Mutating a minibinder against a DUF1893 domain-containing protein

The target was a DUF1893 domain-containing protein from Bacteroidales.

Target sequence, possibly a single domain: MMGELVSLLHEGGYSLVLQKDGKIHTFSERGVADLYRLRSENPELLQGAFLADKVVGKGVAALMILGGVAELHADVISEPALSLLAESPVRVSYGEKVPSIRNRARTGFCPLETLCKDAKTAAQCLPLIDEFVNSMKK

Starting minibinder: SEESEAGRKRRKFRAMQRMAFKIAGGQANRDDLFRRIRAARDTDDAYDILMEIARQFPGFYAFLQ

This is the structural model for those sequences.
Amino acid sequence: MMGELVSLLHEGGYSLVLQKDGKIHTFSERGVADLYRLRSENPELLQGAFLADKVVGKGVAALMILGGVAELHADVISEPALSLLAESPVRVSYGEKVPSIRNRARTGFCPLETLCKDAKTAAQCLPLIDEFVNSMKK
Amino acid sequence: SEESEAGRKRRKFRAMQRMAFKIAGGQANRDDLFRRIRAARDTDDAYDILMEIARQFPGFYAFLQ
């Protein structure tokens, strides 16, 4: 149940907790990277999954939609992420909604929030996310 | 393919430069970042600027391997 996933997320110090077919998978501090990798390497794990995630911006939301996630609880979700999810079948709950995902110093917005700003669909976000991921490989 | 290694690196650099401009627009110091991105000469320069921004967002460190 989603409440148990959220408890595990917080108590275990994970960035993402995923339940698929009754099995729980945990991911630490690298949630966006784990989602990107899962979509590429284990897409079946995302299809119909229940996710508890600490911070969900538009890029992360797009990956969840494209992966076929069934339900999401986000501790923090951005307005652009929520708008994207609202047009999808994903059931969403959240603790806090923010205008956008910012750094701790509040001097800037998350790169994926900025890069995906004008995208209207999850599918439109994907090539932008791909380009960003490829640029970060040195 | 017909593209040389040097041509491939230049195309990657220009793509990174374009993306860096977009991302920099979301930062408070965007005018300084714009100046630095315009002065970047290669993918290493562009990568350093992108990494400077990305380090402020813990979820992106996984892409460093």

All structures and effects on binding described here were computed predictions, not laboratory measurements.

Step 1. The starting design served as the first parent sequence, and Q56G removed a helix 3 side chain that hydrogen-bonded to target Asn103. As far as predicted binding went, the mutation was neutral, and it was not kept. Gly56 only grazed Asn103, and among other shifts, binder Lys22 formed a salt bridge with target Glu131. The hydrogen bond seemed dispensable, or else its loss was offset.

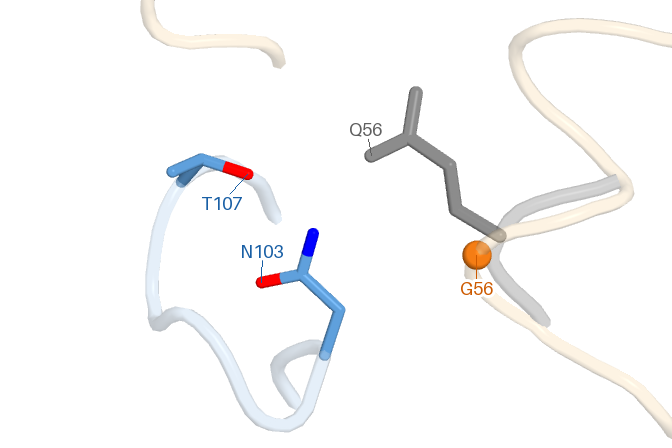
Q56G near target Asn103 and Thr107, with the old side chain in gray, the new residue in orange and target residues in blue. Here and below, any dashes link polar atoms that lie close in one sampled model; only those that persist from model to model count as bonds in the text.

Step 2. D44I replaced a helix 3 aspartate that had no lasting contact with the target. The predicted call was no real change in binding, so the parent sequence stood. Ile44 did not engage the target either, which probably explains why trading charge for hydrophobicity mattered so little.

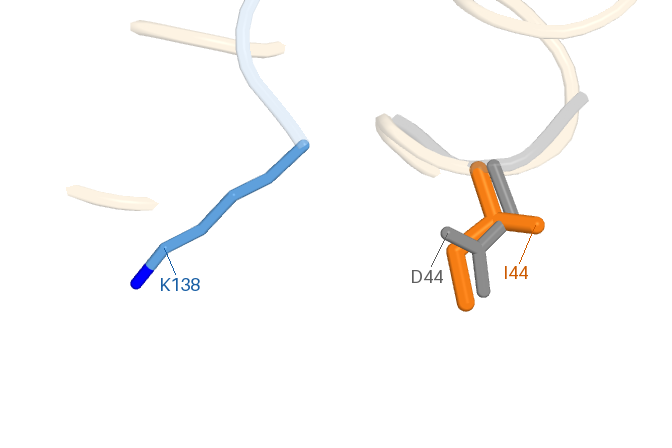
D44I, shown with target Lys138.

Step 3. I23F put an aromatic ring in helix 1, where isoleucine had packed against target Pro111 and Phe132. It yielded a binder predicted to grip far less firmly than the parent sequence, and it was dropped. The variant could not be placed reliably on the target. A plausible reading is that the rigid ring was too bulky for this hydrophobic site.

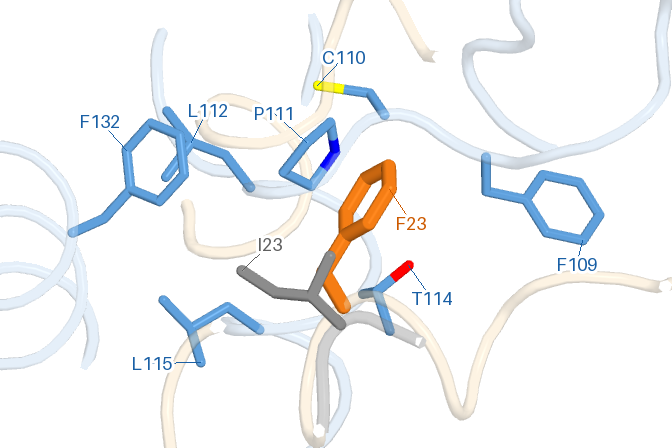
I23F laid onto the pose of the parent sequence, among target residues including Pro111, Leu115 and Phe132.

Step 4. K12Q changed a helix 1 lysine that brushed target Asn134 and Lys137. For modelled binding, the mutation was neutral, and Lys12 stayed. Gln12 hydrogen-bonded to the backbone of target Ser135 and Lys137, while other shifts included binder Phe60 losing target Val32 and Cys110. Hydrogen bonds at the rim of an interface compete with water, so the new ones may have been worth little.

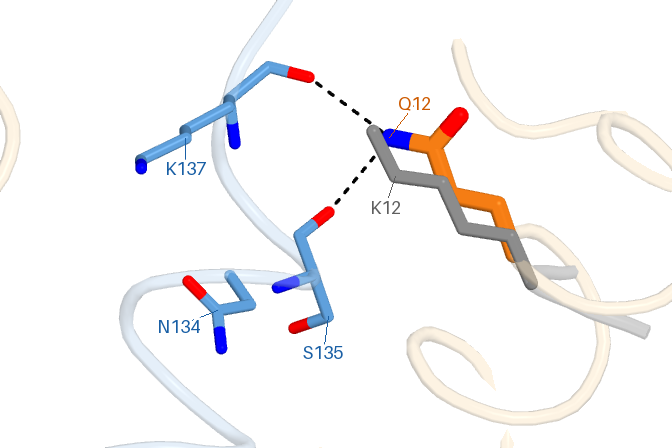
K12Q beside target Asn134, Ser135 and Lys137.

Step 5. G26A added a methyl group to a helix 1 residue whose backbone hydrogen-bonded to that of target Phe109. The prediction was enhanced binding, and the variant became the parent sequence. Ala26 kept the hydrogen bond and also nestled against target Phe109 and Thr114. The methyl probably filled a small gap, and alanine's preference for helices may have steadied the bonded backbone.

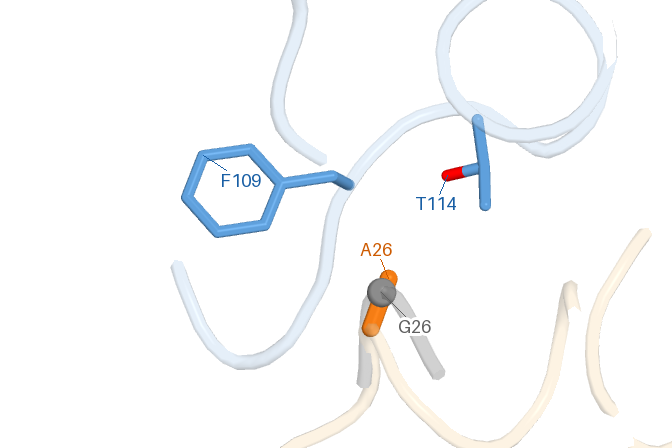
G26A beside target Phe109 and Thr114.

Step 6. F60W+Y61S altered helix 4, where Phe60 lay against target Val32, Cys110, Pro111, Leu112 and Phe132, and Tyr61 made no consistent contact. The resulting binder was expected to hold on about as firmly as the parent sequence, and it was set aside. Trp60 retained Val32, Leu112 and Phe132 but lost Cys110 and Pro111, while Ser61 stayed out of the interface. The larger ring apparently offered no advantage, although it was not tested alone.

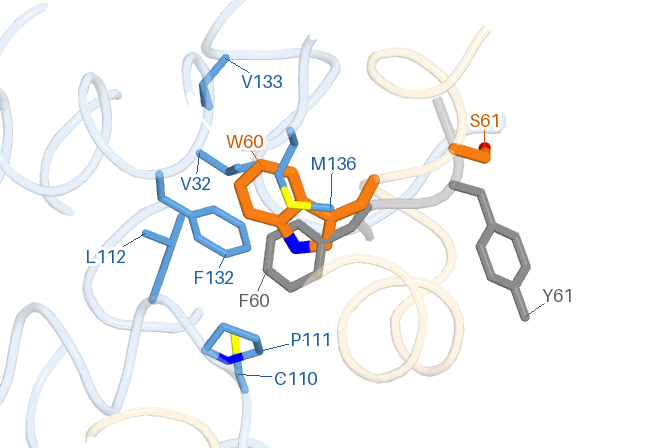
F60W+Y61S with target residues including Val32, Leu112 and Phe132.

Step 7. I53A shortened a helix 3 isoleucine that only skimmed target Pro111. Where predicted binding was concerned, this was highly detrimental, and Ile53 was retained. Ala53 had no stable contact with the target, but so small a loss does not explain the result. The isoleucine may instead have supported the binder's own core, holding the contact helices in position.

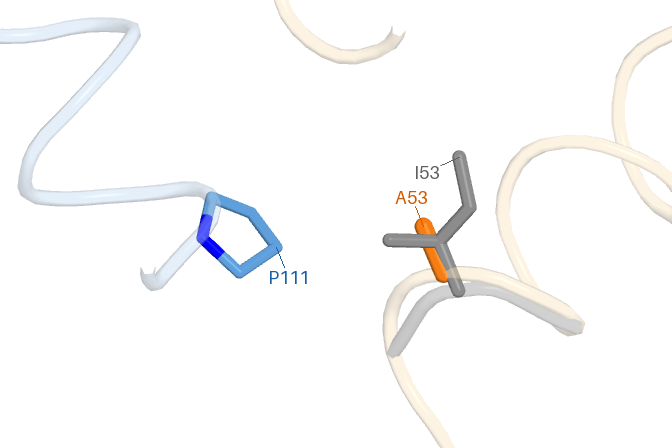
I53A near target Pro111.

Step 8. F63Y added a hydroxyl to a helix 4 ring that rested on target Val32, Ala33, Val133 and Met136. The computed verdict was essentially unchanged binding, so Phe63 stayed. Tyr63 made only light contact with Ala33 and Met136, and binder Phe60 lost target Pro111. New packing of binder Leu50 on target Met136, and of binder Ala62 on target Glu29, may have compensated.

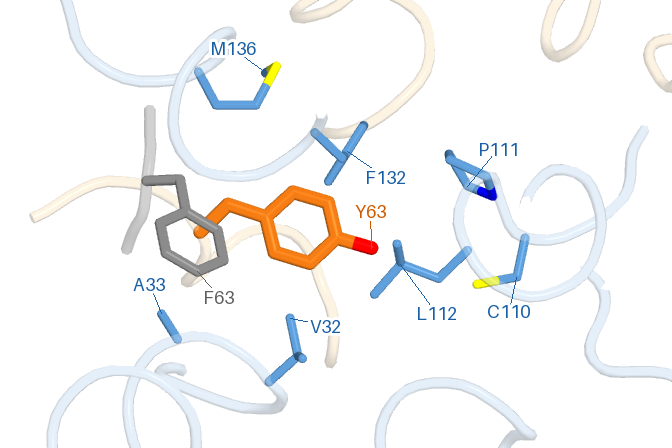
F63Y with target residues including Val32, Ala33 and Met136.

Step 9. I23L+L64F changed Ile23, which sat against target Pro111, Leu115 and Phe132, and the loop residue Leu64, which just reached target Met136. The pair gave a binder modelled to grip about as firmly as the parent sequence, and it was not carried forward. Leu23 kept the same partners, suggesting that an aliphatic side chain of similar size fitted there. Phe64 packed against Met136 while binder Met51 lost that contact, possibly an even trade.

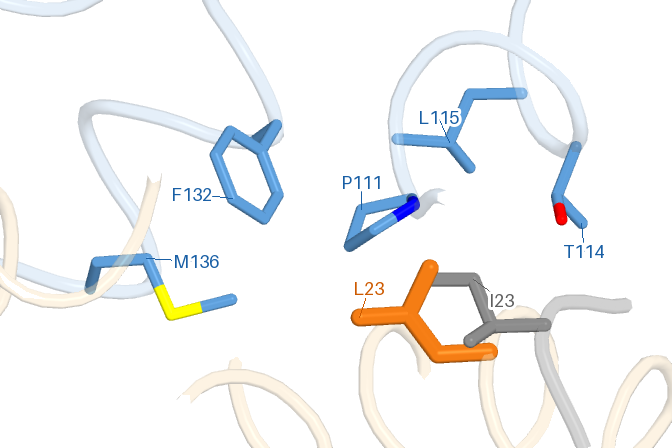
I23L among target residues including Pro111, Leu115 and Phe132.

Step 10. L50T placed a smaller, polar residue in helix 3, where leucine had lightly touched target Ser135. In terms of predicted binding, it was detrimental, and it was rejected. Thr50 packed against target Met136, but the surrounding contacts rearranged, with binder Lys22 losing target Leu115 and binder Met51 losing Met136. Threonine suits helices less well than leucine and may have disturbed the binder's internal packing.

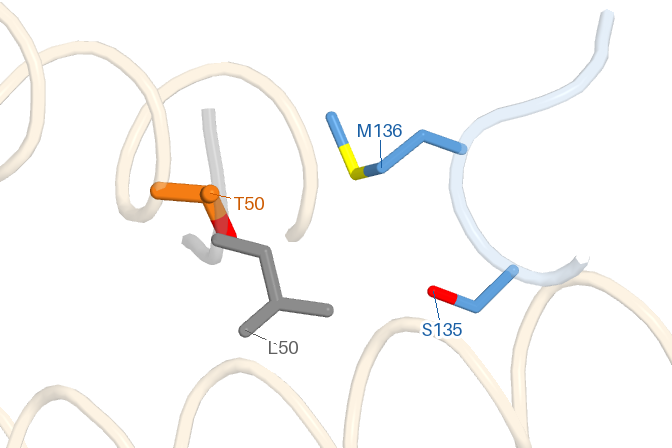
L50T near target Ser135 and Met136.

Step 11. M51V+F60L trimmed Met51 in helix 3, which leaned on target Met136, and Phe60, which contacted target Val32, Cys110, Pro111, Leu112 and Phe132. The predicted call was stronger binding, and both mutations entered the parent sequence. Val51 scarcely reached Met136, and Leu60 kept Pro111, Leu112 and Phe132. Binder Met19, Leu50 and Gln56 gained packing on target Ser135, Met136 and Asn103, respectively. Smaller side chains may have let the surfaces settle together, but neither mutation can be credited alone.

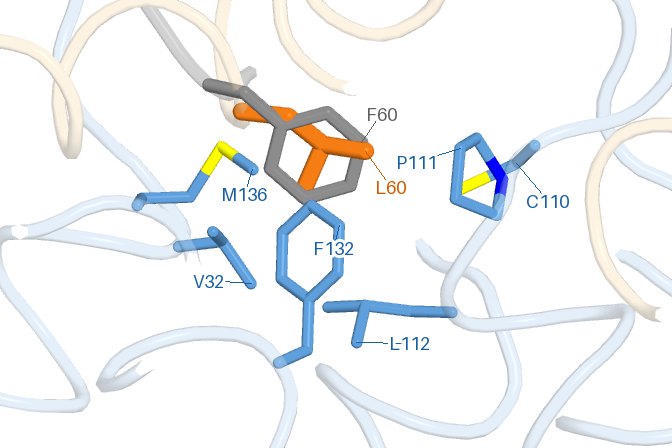
F60L among target residues including Pro111, Leu112 and Phe132.

Step 12. Q27H+A28I changed the loop after helix 1. Gln27 had touched target Gly108 and hydrogen-bonded to the backbone of target Phe109, while Ala28 had packed against target Thr107 and shared a backbone hydrogen bond with it. This binder was predicted to hold the target far less firmly than the parent sequence, and it was discarded. No trustworthy bound arrangement emerged. Losing the glutamine's hydrogen bond or crowding the loop with isoleucine could each have been responsible.

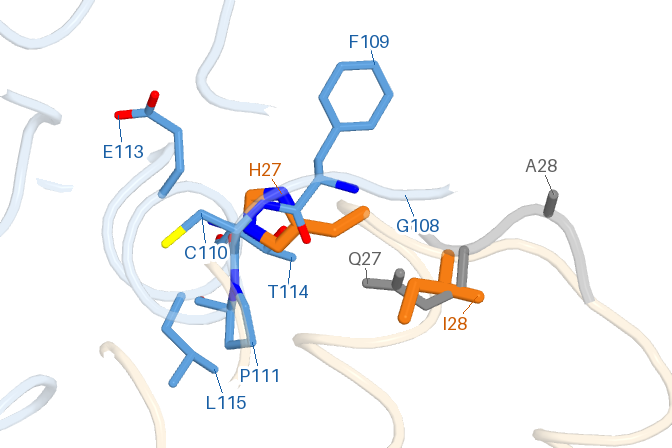
Q27H+A28I laid onto the pose of the parent sequence, near target residues including Gly108, Phe109 and Cys110.

Step 13. Y47G+L64M removed a helix 3 ring that lay on target Met136 and Lys138 and replaced Leu64, which by now packed against Met136. As far as computed binding went, the pair was neutral, and neither mutation was kept. Gly47 merely brushed target Ser135, while Met64 maintained the Met136 contact and binder Val51 gained one. Several binder residues could reach Met136, which may have cushioned the loss of the tyrosine.

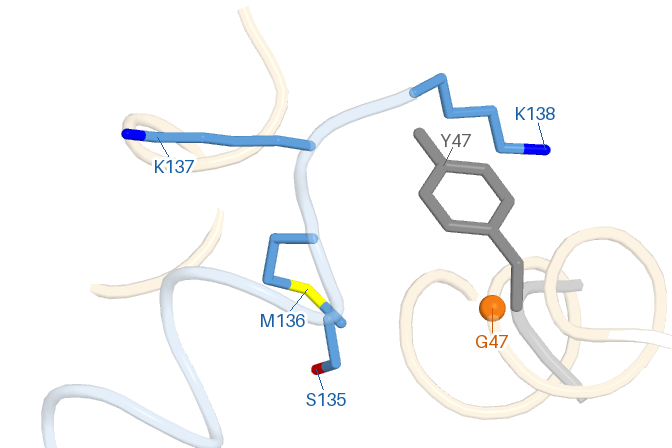
Y47G with target Ser135, Met136, Lys137 and Lys138.

Step 14. E2N removed a charge near the binder's amino terminus, where Glu2 had no regular partner on the target. The prediction showed no appreciable effect on binding, and the parent sequence remained. Asn2 found no partner either, presumably because the position lay too far from the interface.

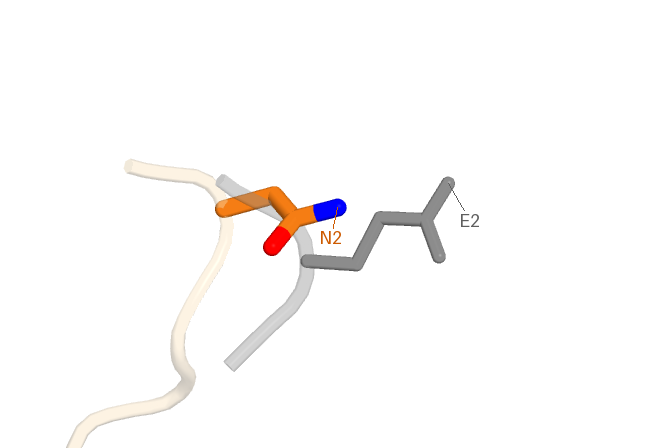
E2N, with no target residue close enough to be drawn.

Step 15. F57I replaced a loop phenylalanine that spread across target Arg102, Asn103, Phe109, Cys110 and Pro111. It produced a binder expected to grip less firmly than the parent sequence, so Phe57 stayed. Ile57 kept only Asn103 and Cys110, and binder Met19 and Leu50 lost their packing on target Ser135 and Met136. A broad, flat ring seemed to cover this target loop in a way that an aliphatic side chain could not.

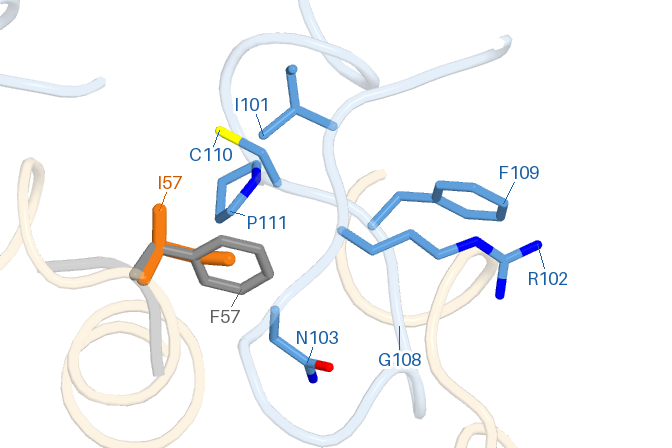
F57I with target residues including Arg102, Asn103, Phe109, Cys110 and Pro111.

Step 16. P58S exchanged a proline at the start of helix 4 that had no persistent target contact. For predicted binding, the mutation was neutral, and it was not adopted. Ser58 reached target Arg30, while binder Gln56 lost its packing on target Asn103. These peripheral changes were probably minor or cancelled out.

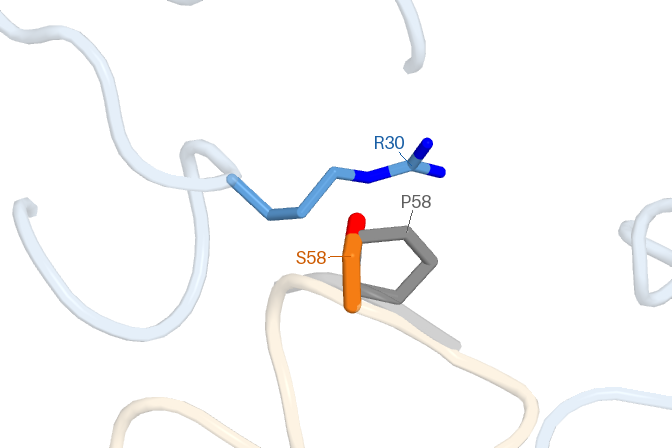
P58S beside target Arg30.

Step 17. I23W introduced the largest aromatic side chain where Ile23 met target Pro111, Leu115 and Phe132. The modelled result was greatly reduced binding, and the mutation was rejected. Trp23 contacted Pro111, Phe132 and target Met136 but lost Leu115. Binder Met16, Lys22 and Gln27 also lost packing, although salt bridges formed from binder Lys22 and Asp44 to target Glu131 and Lys138. As with phenylalanine, excess bulk probably kept helix 1 from seating closely.

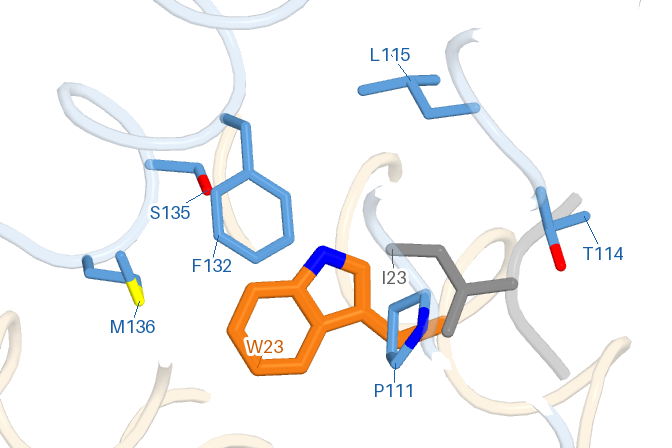
I23W among target residues including Pro111, Leu115, Phe132 and Met136.

Step 18. K22R+F57M changed Lys22 in helix 1, which rested on target Leu115, together with Phe57, which covered target Arg102, Asn103, Phe109, Cys110 and Pro111. With respect to predicted binding, the pair was detrimental, and it was dropped. Arg22 still touched Leu115, whereas Met57 lost Phe109 and Pro111. The resemblance to F57I suggests that the missing ring was the cause, though an effect of K22R cannot be excluded.

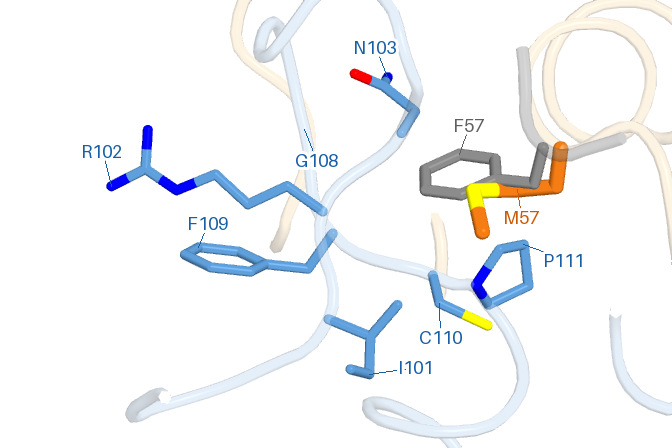
F57M with target residues including Arg102, Asn103, Phe109, Cys110 and Pro111.

Step 19. L64I moved the branch point of a loop side chain that packed against target Met136. The predicted call was enhanced binding, and the mutation was kept. Ile64 itself only grazed Met136, but binder Val51 now packed there, binder Tyr47 reached target Lys137, and the backbone of binder Gln65 hydrogen-bonded to that of Met136. The benefit was probably indirect, with the more constrained isoleucine repositioning the binder's tail.

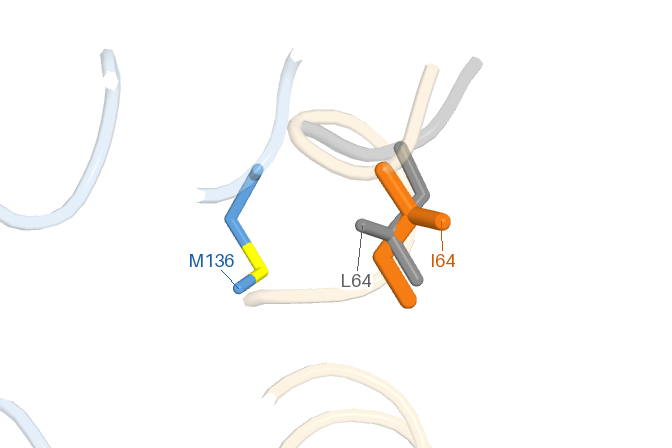
L64I near target Met136.

The best design overall carried G26A+M51V+F60L+L64I. Its interface was modelled with confidence, and it was predicted to bind far better than the starting minibinder.

Final sequence: SEESEAGRKRRKFRAMQRMAFKIAGAQANRDDLFRRIRAARDTDDAYDILVEIARQFPGLYAFIQ

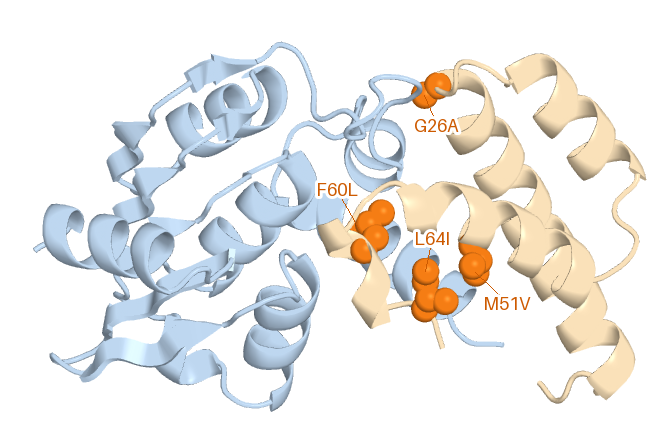
The whole final complex, with the target in pale blue, the binder in pale orange and the side chains that differ from the start as orange spheres.

The predictions favored medium-sized aliphatic side chains on the hydrophobic patch formed by target Pro111, Leu112, Leu115 and Phe132. Binder Met19, Ile23 and Leu60 covered it. Position 23 appeared to tolerate leucine, but phenylalanine and tryptophan were strongly disfavored. Leucine at position 60 was favored in combination with Val51.

Along the target loop that includes Arg102 and Phe109, the predictions favored an aromatic ring at binder position 57 over isoleucine or methionine, and alanine over glycine at position 26. Binder Ala26, Gln27 and Ala28 hydrogen-bonded to the backbone of this loop, and replacing the latter two together carried a large predicted cost.

Around target Met136, the favored arrangement combined packing by binder Tyr47, Leu50, Val51 and Phe63 with isoleucine at position 64 and a backbone hydrogen bond from Gln65. Mutations at binder positions 2, 12, 44, 56 and 58 made little predicted difference. The changes to avoid, according to the predictions, were aromatic bulk at position 23, loss of the ring at 57, the Q27H+A28I pair, and shrinking Leu50 or Ile53, whose large hydrophobic side chains seemed to matter more than their contacts with the target suggested.